Look first at a tyrosine on a helix near the end of our target, a very-short-patch-repair endonuclease from Eubacteriales. Its ring offers an antibody a broad surface, and nearby lie a short strand, a glutamate-rich helix and an acidic loop. Every structure and binding outcome here is a computational prediction, not a measured result.

The target: MDRKFNSNLVENSRELRKNLTKEERHLWYDFLKDYSVRFKRQKIIGKYIVDFYCASASLVIELDGSQHFEDEAIEYDNSRTEYLEEFGLHILRIPNIEINTNFDNVCEYIDAVVQSRL

The starting antibody Fv: VH: QVQLQQSGPGLVKPSQTLSLTCGISGDSVSNTKAAWNWLRQSPSRGLEWLGRTYYRSRWKNDYAVSMKSRITINPDTSRNQFSLQLNSVTPEDTAVYYCARSPNVKRPQYDLGLEVWGRGTLVTVSS VL: QSVLTQPPSASGTPGQRVTISCSGSSSNIRFGSVNWYQQVPGKPPKLLIYYNNRRASGVSDRFSGSKSGTSASLAISGLQSEDEADYYCEAKDEVLNSVVFGGGTKLTVL

Structure prediction before any mutation:
Amino acid sequence: MDRKFNSNLVENSRELRKNLTKEERHLWYDFLKDYSVRFKRQKIIGKYIVDFYCASASLVIELDGSQHFEDEAIEYDNSRTEYLEEFGLHILRIPNIEINTNFDNVCEYIDAVVQSRL
Amino acid sequence: QVQLQQSGPGLVKPSQTLSLTCGISGDSVSNTKAAWNWLRQSPSRGLEWLGRTYYRSRWKNDYAVSMKSRITINPDTSRNQFSLQLNSVTPEDTAVYYCARSPNVKRPQYDLGLEVWGRGTLVTVSS
Amino acid sequence: QSVLTQPPSASGTPGQRVTISCSGSSSNIRFGSVNWYQQVPGKPPKLLIYYNNRRASGVSDRFSGSKSGTSASLAISGLQSEDEADYYCEAKDEVLNSVVFGGGTKLTVL
Repeated sequence: MDRKFNSNLVENSRELRKNLTKEERHLWYDFLKDYSVRFKRQKIIGKYIVDFYCASASLVIELDGSQHFEDEAIEYDNSRTEYLEEFGLHILRIPNIEINTNFDNVCEYIDAVVQSRL
Repeated sequence: QVQLQQSGPGLVKPSQTLSLTCGISGDSVSNTKAAWNWLRQSPSRGLEWLGRTYYRSRWKNDYAVSMKSRITINPDTSRNQFSLQLNSVTPEDTAVYYCARSPNVKRPQYDLGLEVWGRGTLVTVSS
Repeated sequence: QSVLTQPPSASGTPGQRVTISCSGSSSNIRFGSVNWYQQVPGKPPKLLIYYNNRRASGVSDRFSGSKSGTSASLAISGLQSEDEADYYCEAKDEVLNSVVFGGGTKLTVL
């Protein structure tokens, strides 16, 4: 069981890159791919696969399809966030609606956060 | 009901260390769902968050970037309190200092507010 | 200067609705949450509104919060004399990696 977990994660990461959401494709191809600071897509970090990862800024960016964070959603995110933070990572969550309706502001926000962490 | 009781000297000389303590009743400083904050307020700068301590797998601190070189916040589990030490003070550090409890929310973009406050301690930095 | 900008004062008469604005940026308000505090002279701040629009325990439903873009608003309906106080907005700033406050708004009830 546990030995197959890592090989399944690698295979799933490759499949996920093939099946990116519209918003993930937009952020990658229209900003992050050619950004001055290197990002990777669908990066494996421990037992999780994260949407976008910047090693030099110790930063993870995740796109979120949920429009609300109820107390239950906050608890779920807490477990994932706590795990990733133990790797020394900062996590930004960006609602998909902002990618679709506010893209330039999202890009400015990401740039400001990346630069503050270099 | 959680209550916070502050103590420490109200007068500190320039270049010395400001030290304050916040006692906790009705909760534990090691409560993993809480974070323990220090703030200050002055007429010239208004409300300023200084930093916090909390337990998340281990003891962690967050410090305001402007304060990071001079500030230390420590828990004391045996006395159920937490402290502020601010080094190399100047008259610009004169303020009312507050301790406050917030939820320990692990989402980096969210802040659910400072729900419980101490009464405040006026600290004057003067020769 | 405060990272979050508030008008230095506001006023209204009993029974009126008043609003207090808080202007920020993408590094704090747009992609984060806003909290509001009331401070009566000589007392510590008191949490009124958290997570943009949720009232803290024991806070009257005359107080409400909202957020749009890089701005947030505190509204007080049915204004009463005891509402005369200083009001502060607050958010986490991701660039500064710090909790930041507005400069405060002194509300006068005429």

H: and L: mark the antibody's heavy and light chains, each numbered sequentially. Unprefixed residues, like our Tyr109, belong to the target. Each candidate is built on the best design so far, the baseline, and compared with it.

## Candidate 1: a serine and a glutamate

We begin with H:S57N/L:E94S. H:Ser57, in CDR-H2, hydrogen-bonds to Glu82, while L:Glu94, in CDR-L3, hydrogen-bonds to His90 and rests against Leu92 and Tyr109. The pair scores below the baseline, and the model cannot place the antibody with confidence. Serine may be too short to reach His90, but either swap could be responsible.

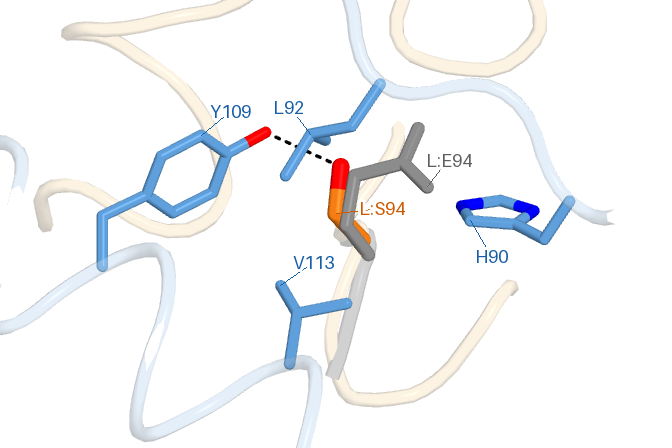
L:E94S near His90, Leu92 and Tyr109, with the old side chain gray, the new one orange and target residues blue. The close-ups each come from a single predicted structure, whose polar contacts are dashed; the text goes by what most predictions agree on, which may be fewer bonds.

## Candidate 2: the valine in CDR-L3

L:V95S replaces a valine lying against Ala112 and Val113, on the tyrosine's helix. This ranks far lower, with no reliable pose. A small hydroxyl is presumably a poor substitute for methyl groups on so nonpolar a patch.

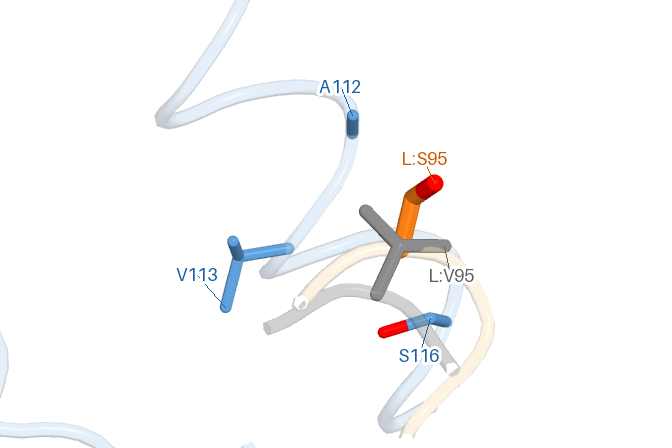
L:V95S beside Ala112, Val113 and Ser116.

## Candidate 3: a tyrosine in CDR-H3

H:K106Y/L:V95S repeats that swap and also replaces the CDR-H3 lysine touching Asn78. By the model, it is much less likely to bind, and its placement is uncertain. L:V95S does comparable damage alone, so we learn only that the tyrosine doesn't rescue it.

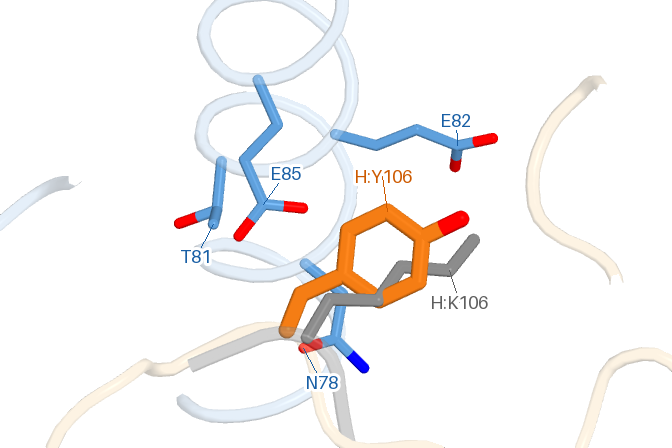
H:K106Y laid onto the earlier design's pose, near Asn78, Thr81, Glu82 and Glu85.

## Candidate 4: proline against the strand

H:P108N changes a CDR-H3 proline that leans on His90. It scores level with the baseline, so the proline stays. Asparagine keeps that contact and adds a hydrogen bond, and H:Ser57 finds Glu86, but L:Val95 slips off Val113. The gains and the loss may cancel.

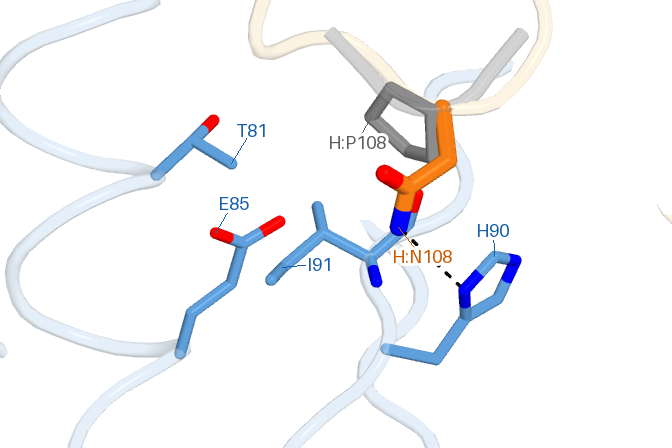
H:P108N among Thr81, Glu85, His90 and Ile91.

## Candidate 5: two aromatic rings

Now take H:Y110V/L:F31R. H:Tyr110 meets Phe69, and L:Phe31, in CDR-L1, nestles against Glu98, Val106 and Tyr109. The combination is expected to hurt badly, and no convincing complex emerges. Arginine might suit Glu98, yet it probably replaces the ring's nonpolar packing poorly. We can't separate that from the loss of the tyrosine.

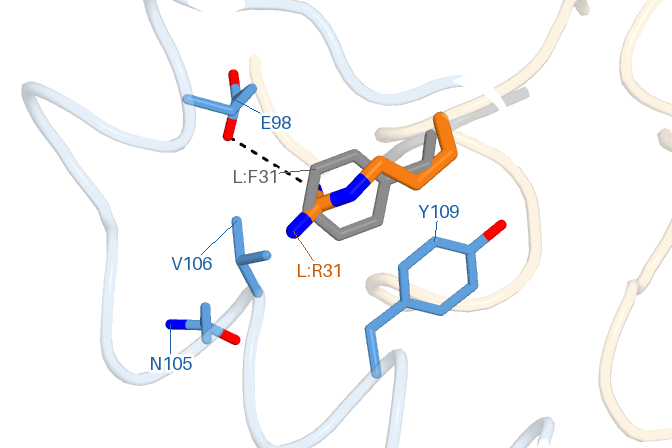
L:F31R near Glu98, Asn105, Val106 and Tyr109.

## Candidate 6: arginine in CDR-H2

H:R56N removes an arginine that touches Glu82 and forms a salt bridge with Glu85. It ranks higher and becomes the baseline. Asparagine hydrogen-bonds to Glu82, and H:Lys106 takes over Glu85. H:Pro108 now reaches Arg93, while H:Arg107 no longer sits near that like charge. The benefit may lie in this rearrangement as much as in the asparagine itself.

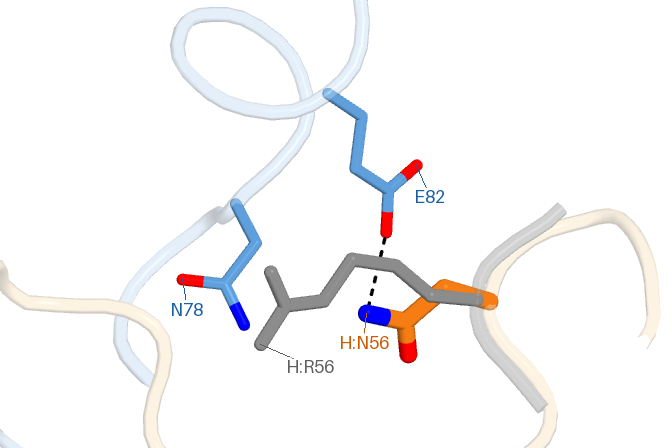
H:R56N near Asn78 and Glu82, with the old binder laid onto the new pose.

## Candidate 7: leucine facing the histidine

L:E94L alters just the glutamate that bonds to His90 and lies along Leu92 and Tyr109. The candidate scores far below the baseline and has no dependable pose. Leucine could supply packing but cannot hydrogen-bond through its side chain. Together with the earlier serine, that suggests a need for both reach and a polar tip.

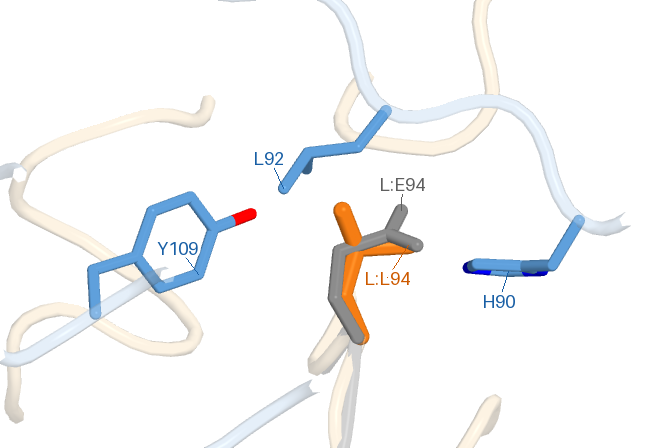
L:E94L beside His90, Leu92 and Tyr109.

## Candidate 8: two light-chain loops

In L:F31P/L:R54W, we replace the ring contacting Glu98, Asn105, Val106 and Tyr109, plus the CDR-L2 arginine paired with Glu70. Binding becomes far less likely, by the model, which settles on no clear arrangement. Proline offers less surface and constrains the backbone, and tryptophan cannot form the salt bridge. Either could matter.

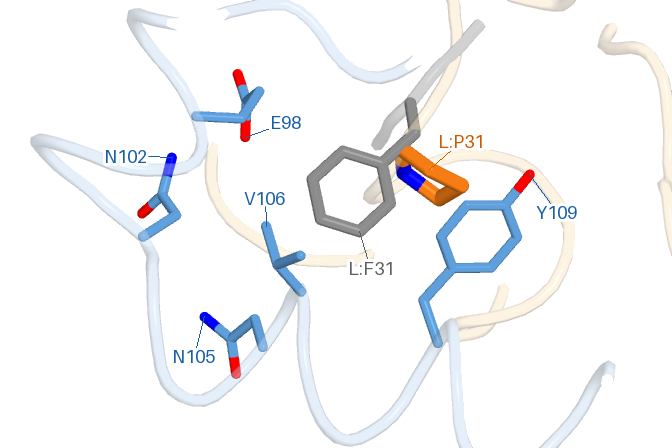
L:F31P near Glu98, Asn102, Asn105, Val106 and Tyr109.

## Candidate 9: moving an arginine

H:N56R/H:R107V restores one arginine and removes another. In the baseline, H:Asn56 bonds to Glu82 and H:Arg107 pairs with Asp64. This scores above the baseline, and we carry both swaps forward.

The pose shifts. H:Val107 touches Ala73 and Arg93, its backbone bonding to that of Ala73, and H:Arg56 rests on Glu82. L:Tyr51 moves from Phe69 to Glu70 and Ile74, H:Tyr110 meets Phe69, and L:Arg54 loses its bridge to Glu70. A compact, neutral residue may sit more easily beside Arg93, at least in this pose.

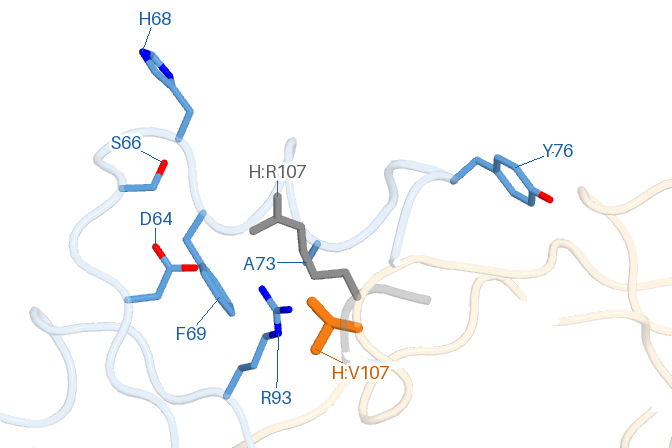
H:R107V with surrounding residues including Asp64, Phe69, Ala73 and Arg93.

## Candidate 10: the edge of CDR-H3

H:N104M changes an asparagine that only grazes Tyr76. The ranking hardly moves, and we keep the baseline. Methionine makes the same glancing contact, so its extra nonpolar surface apparently finds little use.

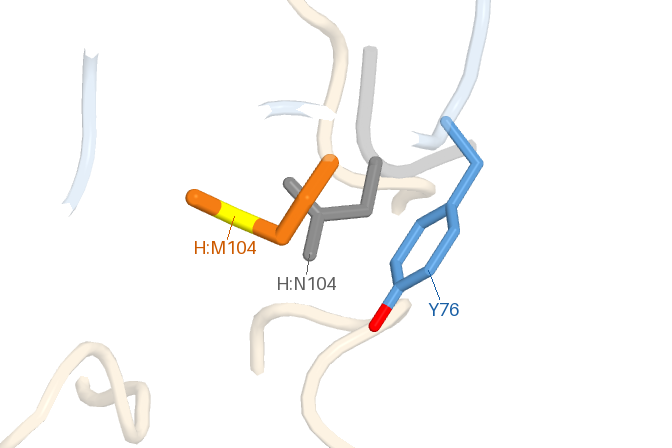
H:N104M beside Tyr76.

## Candidate 11: neighbors in CDR-H3

Next is H:K106R/H:V107R. H:Lys106 makes backbone hydrogen bonds with Ala73 and Glu75, touches Asp77 and sits close to the positive Arg93. H:Val107 contacts Ala73 and Arg93. Together the swaps are expected to help, giving us a new baseline.

H:Arg106 forms a salt bridge with Glu85 and lies along Asp77 and Glu82, while its backbone bonds to Asp77 and Asn78. H:Arg107 touches Asn78 and bonds to the backbone of Ala73 and Tyr76, though it is near Arg93. H:Arg56 pairs with Asp77, H:Val105 moves from Ile74 to Glu75, and H:Tyr110 leaves Phe69 for the backbone of Ile74. This polar network plausibly outweighs the repulsion from Arg93.

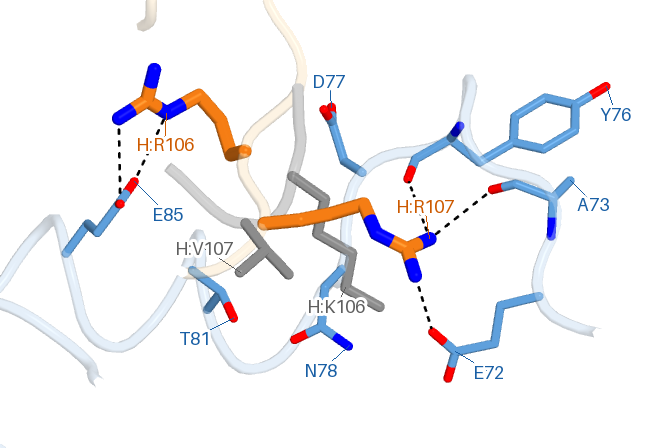
H:K106R/H:V107R near Ala73, Tyr76, Asp77, Asn78 and Glu85, with the old binder laid onto the new pose.

## Candidate 12: two added charges

H:N104K/L:S26D changes an asparagine skimming Asp77 and a CDR-L1 serine resting on Tyr109. It ranks much lower. The lysine merely brushes Tyr76 and Asp77, the aspartate barely reaches Asn105 and Tyr109, and H:Arg106 loses its backbone bonds to Asp77 and Asn78. H:Val105 also leaves Glu75. Neither charge finds a partner, and the loosened loop may explain the drop.

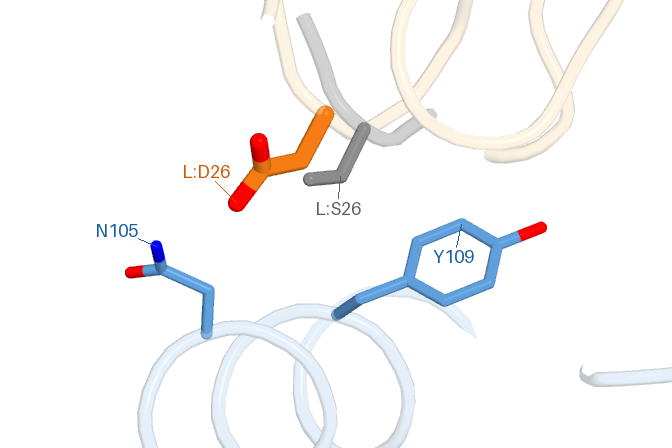
L:S26D near Asn105 and Tyr109.

## Candidate 13: arginine and leucine

With H:N104R/L:F31L, we revisit that asparagine near Asp77 and the phenylalanine, now against Pro95, Glu98 and Tyr109. The score falls far below the baseline, and the model offers no trustworthy pose. Leucine may lack the flat face this patch prefers, although the added arginine could equally be at fault.

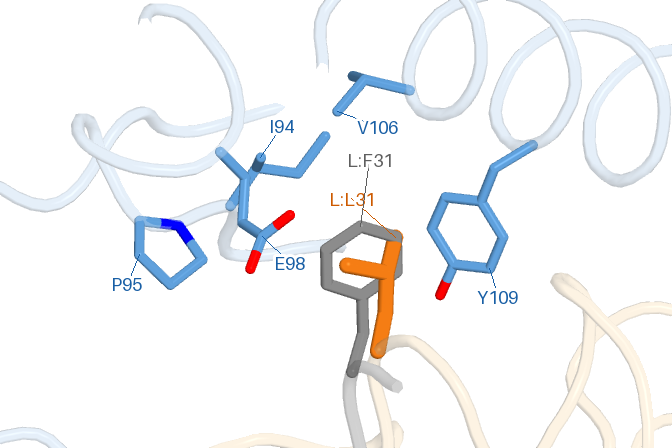
L:F31L among Pro95, Glu98, Val106 and Tyr109.

## Candidate 14: side-chain size

H:V105L/H:Y110G enlarges the valine touching Glu75 and strips away the tyrosine that covers Ile74 and bonds to its backbone. This is expected to hurt a great deal. Leucine moves to Asn78, and glycine holds no lasting contact. H:Arg56 trades Asp77 for Glu85, and H:Arg106 loses its backbone bond to Asp77 and rearranges at Asn78. The hold on the target's loop seems to weaken, through either swap or both.

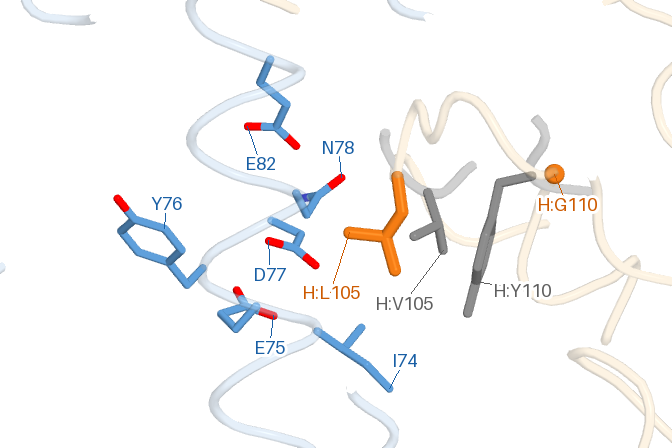
H:V105L/H:Y110G near Ile74, Glu75, Asp77 and Asn78.

## Candidate 15: histidine and arginine

H:R106H/H:Y110R replaces the arginine bridging to Glu85 and the tyrosine on Ile74. By the model, this pair is less likely to bind. Histidine keeps the backbone bonds to Asp77 and Asn78 but lacks the salt bridge. H:Arg110 turns to Phe69 and pairs with Glu70, while H:Arg56 gives up Asp77 and Glu82 for Glu85. The new pairings apparently don't repay what is lost.

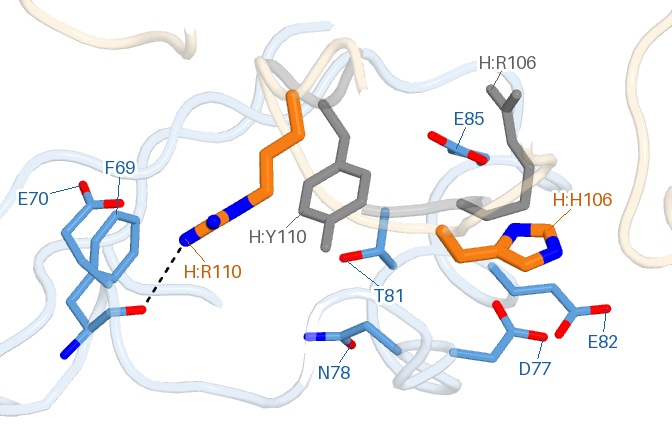
H:R106H/H:Y110R near Phe69, Glu70, Asp77, Asn78, Glu82 and Glu85.

## What the target asks for

The best design overall is candidate 11: VH: QVQLQQSGPGLVKPSQTLSLTCGISGDSVSNTKAAWNWLRQSPSRGLEWLGRTYYRSRWKNDYAVSMKSRITINPDTSRNQFSLQLNSVTPEDTAVYYCARSPNVRRPQYDLGLEVWGRGTLVTVSS VL: QSVLTQPPSASGTPGQRVTISCSGSSSNIRFGSVNWYQQVPGKPPKLLIYYNNRRASGVSDRFSGSKSGTSASLAISGLQSEDEADYYCEAKDEVLNSVVFGGGTKLTVL

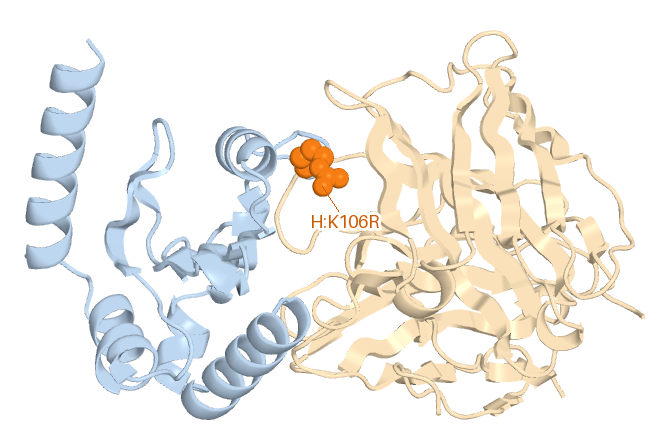
The whole final complex, with the target pale blue, the binder pale orange and side chains that differ from the start as orange spheres.

This design ranks far higher than the start, with a confidently modelled interface. Since H:Arg56 and H:Arg107 both return, the only net swap is H:K106R.

So what do the predictions favor? On the acidic side, they favor arginine at H:106, reaching Glu85 while its backbone holds Asp77 and Asn78. H:Arg56 and H:Lys60 add salt bridges to Asp77, Glu82 and Glu86. H:56 and H:107 depend on context, since asparagine and valine, respectively, also appear in improved designs. Along the strand, H:Pro108 and H:Gln109 supply packing and a hydrogen bond to the backbone of Arg93.

Around Tyr109, the clearest predicted needs are a long polar side chain at L:94, glutamate facing His90, and a nonpolar one at L:95, valine against Ala112 and Val113. The model also favors keeping the rings of L:Phe31 on Tyr109 and H:Tyr110 on Ile74, though those positions change only in paired swaps.

Avoid making L:94 nonpolar or L:95 small and polar. Be wary, too, of removing those rings, or of adding charges at the rim, at H:104 or L:26, where the model shows no partner for them.